User: The target is a putative nickel-responsive regulator from Alphaproteobacteria.

Target sequence: MHRVTITIDEDLAKEIDAFVADRQYANRSEAMRDLARAGLKQAQPSLTGKTQCVATLAYTYDHHARDLPQRIVQTFHDHHDIAQATLHVHLDHHTCLEVAVLRGKATDVQSAADKIIAERGVRYGTLMMFPKTQ

Starting minibinder: GKKKKWRMNPLALPISDDILVIIVLLPNEDDDLLLFVFPFNAETNTLTVSIATNGGDVDDFLAQLSRRDRRAIRRFVRRQIRRFLRERRRRQ

Structure prediction before any mutation:
């Protein structure tokens, strides 16, 4: 365990304290550790088109979208090297959630995700991508 | 050590005023992938979990999680639900 003391300006201190309260952290140190870890992930080499990545793709759609599941399956078939796992969850009587884990070059992962997010009837499409190593 | 090193990558998605989906993806050093999905329904006050892997046995991967990792997942989930419920009350 390492103890660190830093000096920050008043505006930044106010922002951090607002973040601690908004996210309901137990203390400032817990929030600071999460912020630092997120900053280190951001400071890693920028994702280039060739960077090997792991990603989470999440989206919802209505059960009444009859052709949509088949189009999604076709997209994953066309990108079978990238899709690692898929989870289908019924959120309620009308809404399906699917979560796919993707792995591959950043451009390939982004391309597959963009095709699914662009499908008519897909809502709340979100891709979170990070480098495979580190 | 006997436990694998899993890298936690959490995400929280408010889908509607009443539904929050929490997703935690954990890759490890051997390219194993462990995925948790926690749908929370504020109308019924229910939280469930669905778990997937990239082909490995779920029970084996769960056994590889340290107590620290399990605690971190629970803490993130609890924190996101509290935030979601607070924001939901403000909209009502």

Model: All structures and binding effects here are computed estimates, which only experiments could confirm.

User: What does P10A do in the binder's first strand?

Model: It is computed to be strongly unfavorable. P10 only grazes target M128, and alanine makes no lasting contact. Farther away, binder R75 and R79 lose their salt bridges to target E30. So small a local change hardly explains the result, though proline may help set the strand's shape. The starting design stays.

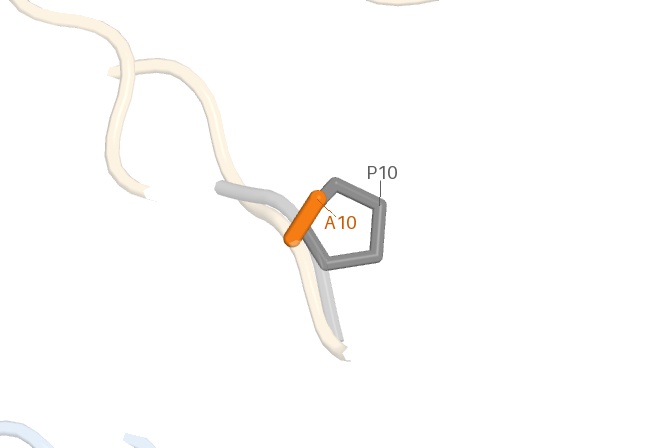
P10A is shown with no target residue near enough to draw, in a scheme where old side chains are gray, new ones orange and target residues blue. Throughout, dashed lines are the polar contacts of just the one model drawn; the text follows the consensus of the predictions, so the two can differ.

User: What about P27V, in the second strand?

Model: This mutation is computed to be favorable and becomes the best design so far. Valine rests against target F130, as proline did. Binder N9 gains a hydrogen bond to the backbone of target M129, although the salt bridges from binder D31 and R75 are lost. Valine suits a strand better than proline, which may help the binder settle against the target.

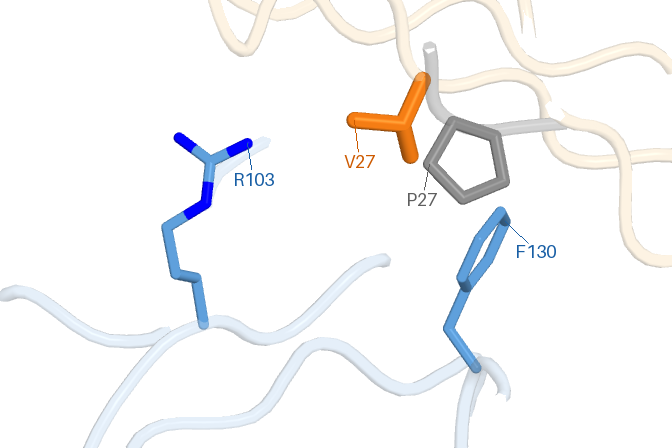
P27V is shown with target R103 and F130.

User: With V27 in place, how does L11I fare?

Model: It is computed to be neutral, so L11 stays. Both hydrophobic side chains lie against target M128 in the first strand's contact patch. The hydrogen bond from binder N9 to target M129 disappears, which suggests that losing this bond alone need not be costly.

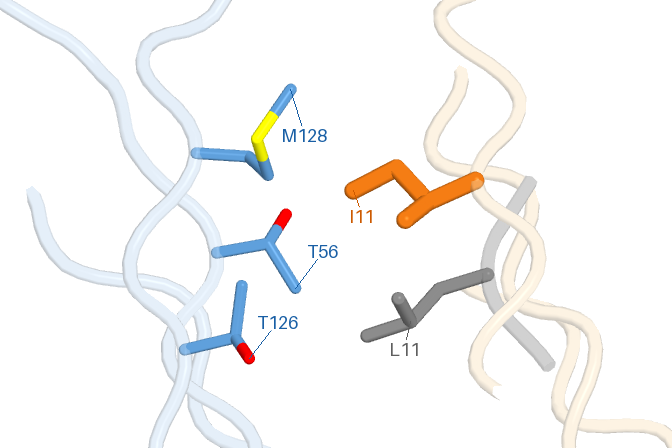
L11I is shown with target T56, T126 and M128.

User: And L33A, in the third strand?

Model: That is computed to be unfavorable, and L33 is kept. Leucine reaches target Q84, V101 and R103, whereas alanine only brushes V101. Binder L11, V27 and D31 pick up contacts, but these apparently cannot replace a side chain long enough to cover that patch.

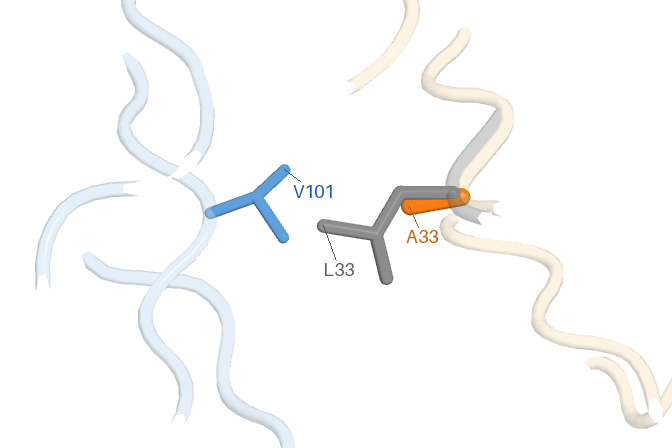
L33A is shown with target V101, the old binder overlaid on the new pose.

User: What happens with N9W, I15H, L33D and L35G together?

Model: The combination is computed to be strongly unfavorable and is dropped. No reliable binding pose emerges, so the new contacts are unknown. Previously, binder N9 bonded to target M129, I15 lay against target T60 and Y124, and the two leucines shared target V101. Replacing those leucines with a charge and a glycine plausibly strips away hydrophobic contact, but no single mutation can be blamed.

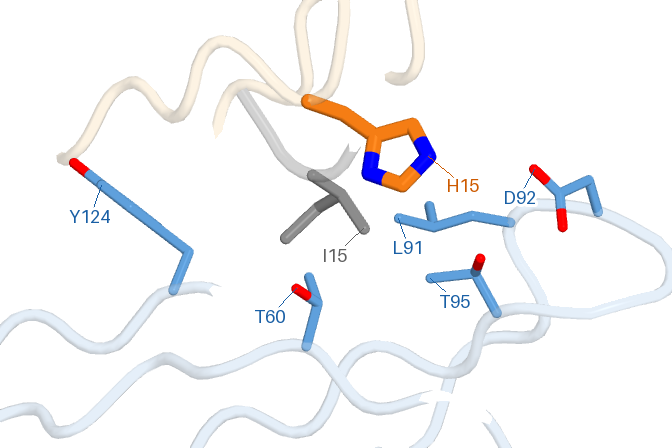
I15H is shown with target T60, L91, D92, T95 and Y124.

User: How about N9E, I15A, L35A and A52T?

Model: This set is also computed to be highly unfavorable, and it is not kept. Again the binder cannot be placed with confidence. The alanines shorten side chains that covered target T60 and Y124, and L87, V99 and V101. That may weaken two patches at once, though the changes beside target M129 and L87, at binder positions 9 and 52, could also matter.

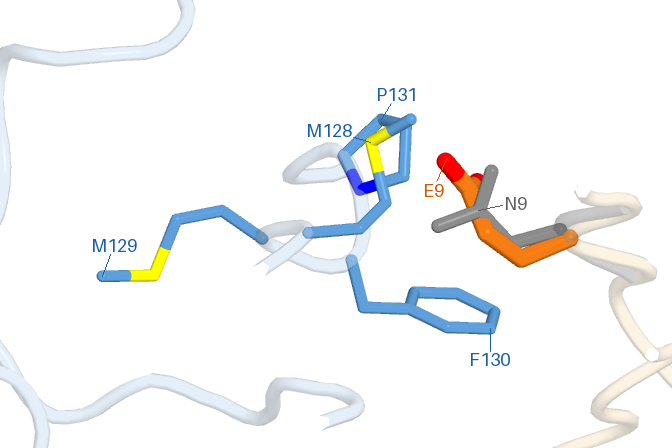
N9E is shown with target M128, M129, F130 and P131, the variant overlaid on the earlier design's pose.

User: What does L35I do by itself?

Model: It is computed to be strongly unfavorable, so L35 remains. From the third strand, leucine spans target L87, V99 and V101, while isoleucine retains only V101. The two are equally large, but isoleucine branches closer to the backbone, so shape seems to matter here as well as hydrophobicity.

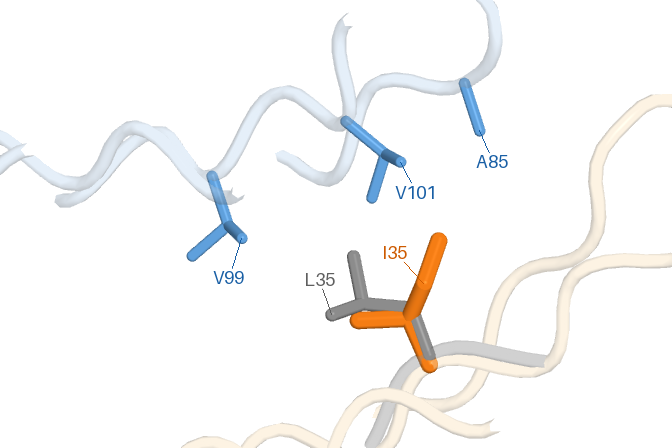
L35I is shown with target A85, V99 and V101, the old binder overlaid on the new pose.

User: What if R7I, I23V, L25F and V27E are combined?

Model: Together they are computed to be very unfavorable, and none is kept. Binder position 7 loses its contact with target F130 and its hydrogen bond to the P131 backbone. V23 still meets target V99, but F25 leaves target F130 for V54 and T56, keeping V101. E27 trades F130 for salt bridges with target R103 and K132. With three side chains withdrawn from F130, the new charge pairs seem insufficient compensation.

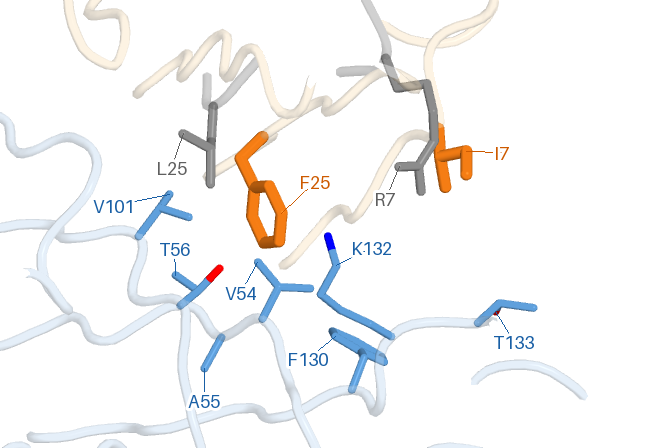
L25F and R7I are shown with target V54, A55, T56, V101, F130, K132 and T133.

User: And L11F, L33A, L35A and S50D?

Model: This variant is computed to be strongly unfavorable and is set aside. F11 adds target T126 to its M128 contact, and D50 touches target L87 as serine did. Both alanines, however, only skim the surface around target V101 that the leucines covered. This fits the earlier cost of L33A, although the other mutations' shares are unknown.

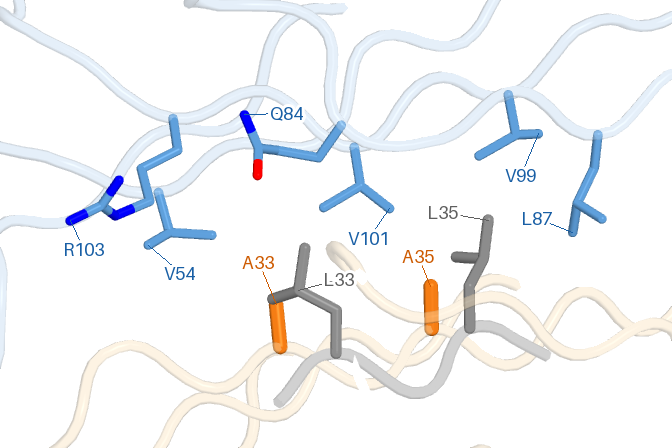
L33A and L35A are shown with target V54, Q84, L87, V99, V101 and R103.

User: What is the effect of L13H, in the first strand?

Model: It is computed to be unfavorable, so L13 stays. Histidine keeps leucine's contact with target T126 and adds a hydrogen bond to the Y124 backbone. Meanwhile, binder V21 loses target L91, and binder L33 loses target R103. The polar ring may shift the fit enough to outweigh its new bond.

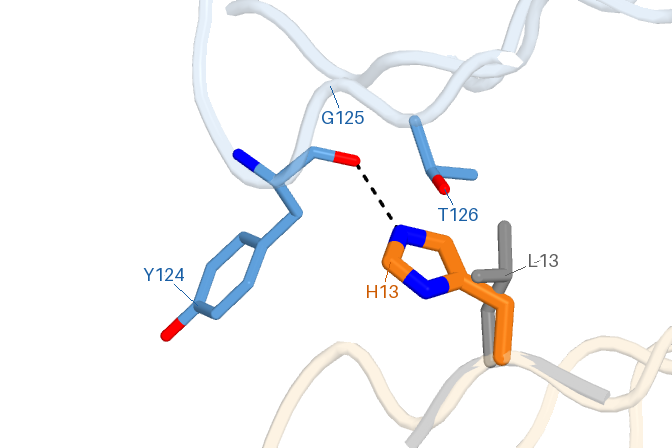
L13H is shown with target Y124, G125 and T126, the old binder overlaid on the new pose.

User: How do R7A, N9E, I19R and I23F fare together?

Model: They are computed to be highly unfavorable and are not carried forward. A7 gives up target F130 and P131. E9 keeps F130 and pairs with target K41, but loses the M129 bond. R19, like isoleucine, only glances off target L91, now also brushing D92, and F23 touches target A58 as well as V99. Binder V27 and L35 lose target F130 and L87 respectively, suggesting a wider disturbance of the fit.

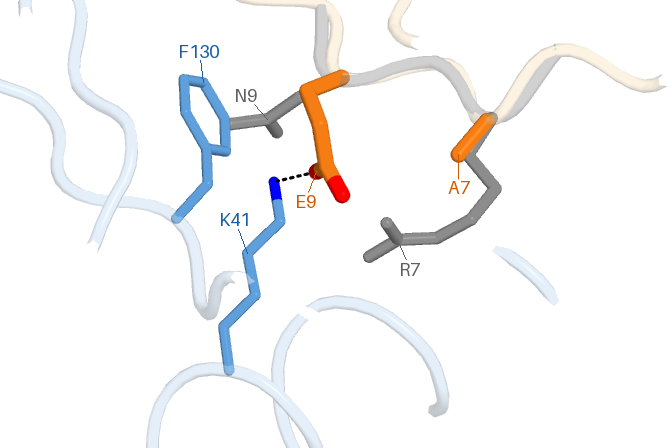
N9E and R7A are shown with target K41 and F130, the old binder overlaid on the new pose.

User: What about I23F alone?

Model: Alone, it is computed to be strongly unfavorable, and I23 is retained. Isoleucine sits in the second strand against target V99, while the phenylalanine variant yields no dependable pose. The ring may be hard to accommodate, although it did find a place in the previous combination.

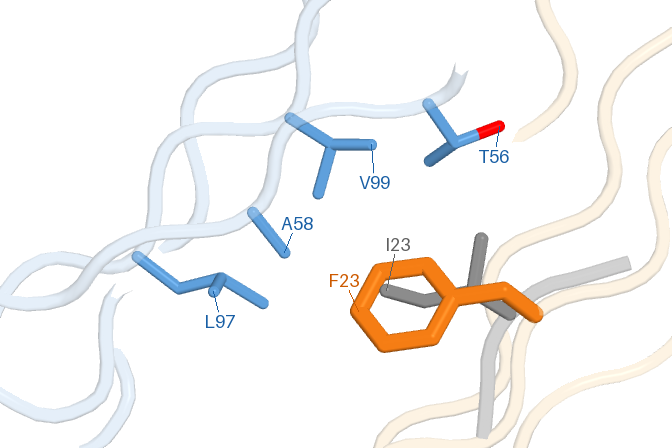
I23F is shown with target T56, A58, L97 and V99.

User: And L25F alone, farther along that strand?

Model: That too is computed to be very unfavorable, so L25 stays. Leucine bridges target V101 and F130, whereas phenylalanine here exchanges V101 for V54 and T56. Binder R7 and V27 both lose F130, so the larger ring may disrupt the cluster around that target residue.

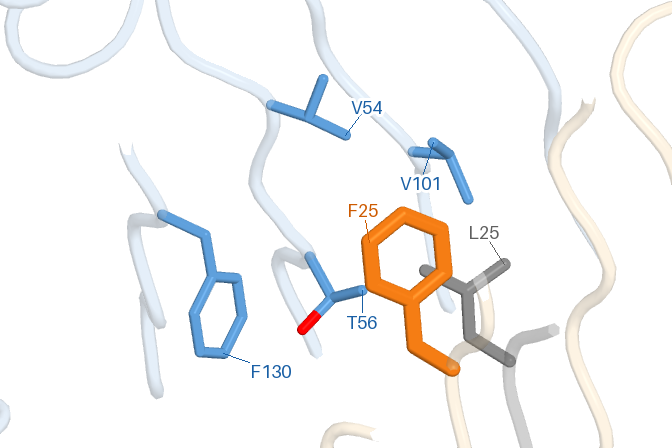
L25F is shown with target V54, T56, V101 and F130.

User: What does N9R do?

Model: N9R is computed to be strongly unfavorable and is discarded. Asparagine bonds to the target M129 backbone and touches F130 and P131. Arginine keeps F130 but bonds to the target Q134 backbone instead. Neighboring binder R7 loses both F130 and its bond to P131, suggesting that the longer side chain unsettles this end of the first strand.

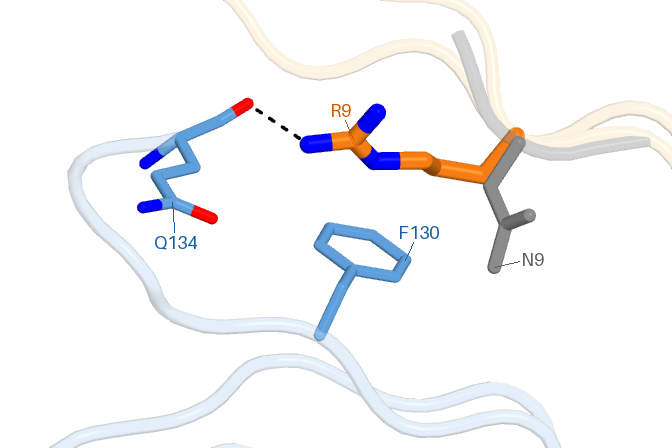
N9R is shown with target F130 and Q134, the old binder overlaid on the new pose.

User: How about N9F, L11P, I23R and V27I?

Model: The group is computed to be highly unfavorable, leaving the best design so far unchanged. F9 scarcely reaches target F130, P11 keeps target M128, and I27 moves from F130 to target V54. R23 keeps target V99, adds A58, and hydrogen bonds to T56 and the T126 backbone. Binder R7 and L25 also lose F130. That loss, a charge amid hydrophobic residues and a proline within a strand could each contribute.

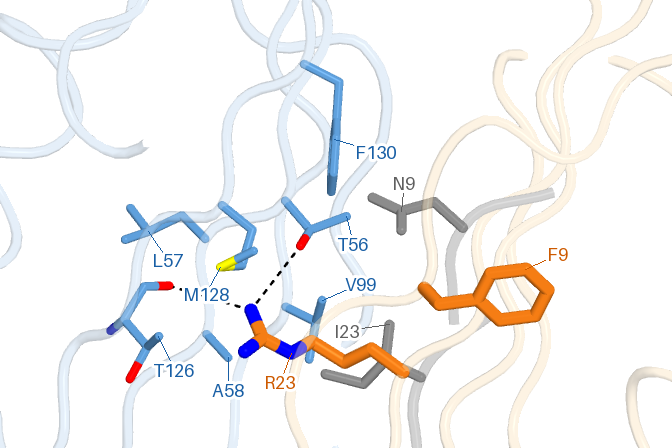
I23R and N9F are shown with target T56, L57, A58, V99, T126, M128 and F130.

User: What does N9F do on its own?

Model: It is computed to be strongly unfavorable, and N9 stays. Phenylalanine touches target F130, but loses P131 and has no polar group to bond with M129. Binder R7 again loses F130 and P131, and binder L25 loses F130. As with arginine, a larger residue here seems to dislodge its neighbors.

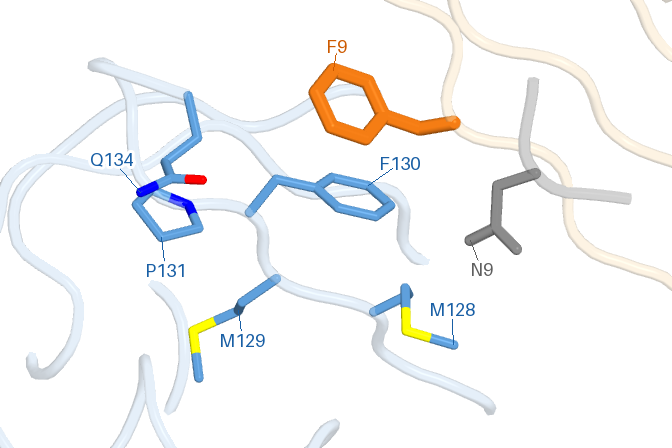
N9F is shown with target M128, M129, F130, P131 and Q134.

User: What about L11Q, S16N, S50N and A52K?

Model: This combination is computed to be favorable and becomes the best design so far. Q11 keeps leucine's contact with target M128 and adds a hydrogen bond to target T56, which binder L25 now touches too. N50 and K52 meet target L87 as their predecessors did, and position 16 still has no persistent contact. The glutamine bond is a plausible contributor, but no variant isolates it.

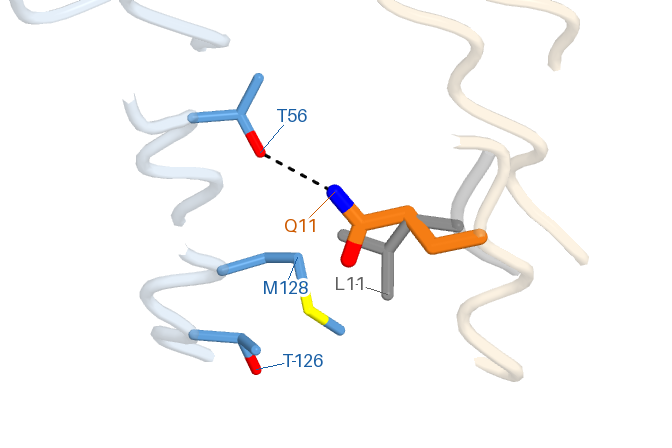
L11Q is shown with target T56, T126 and M128.

User: Which design is best overall, and what does this target want?

Model: The best carries P27V, L11Q, S16N, S50N and A52K. It is computed to be far more favorable than the start, with a confidently modelled interface.

Final sequence: GKKKKWRMNPQALPINDDILVIIVLLVNEDDDLLLFVFPFNAETNTLTVNIKTNGGDVDDFLAQLSRRDRRAIRRFVRRQIRRFLRERRRRQ

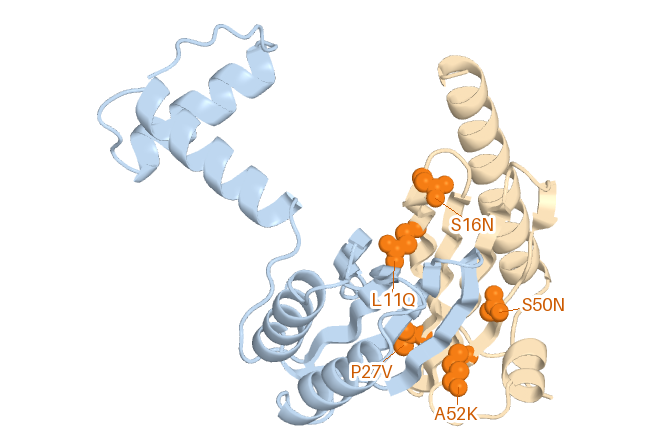
The whole final complex is shown with the target pale blue, the binder pale orange and side chains that differ from the start as orange spheres.

The predictions favor aliphatic side chains fitted to the target's strands. Binder L35 covers target L87, V99 and V101, L33 covers Q84, V101 and R103, and I23 meets V99. Binder I19, V21, V37 and P39 extend this surface across target L87, L91, L97 and V99, while L13 and I15 cover target T60, Y124 and T126.

Around target F130, they favor binder R7, N9, L25 and V27, with R7 and the compact, polar N9 also bonding to the target backbone. Position 11 is more tolerant, accepting leucine, isoleucine or, in combination, glutamine.

They disfavor alanine at binder positions 10 and 33, isoleucine at 35, histidine at 13, phenylalanine at 23 or 25, and bulky replacements at 9. New salt bridges or hydrogen bonds appear to be a poor trade when they come at the expense of that close fit.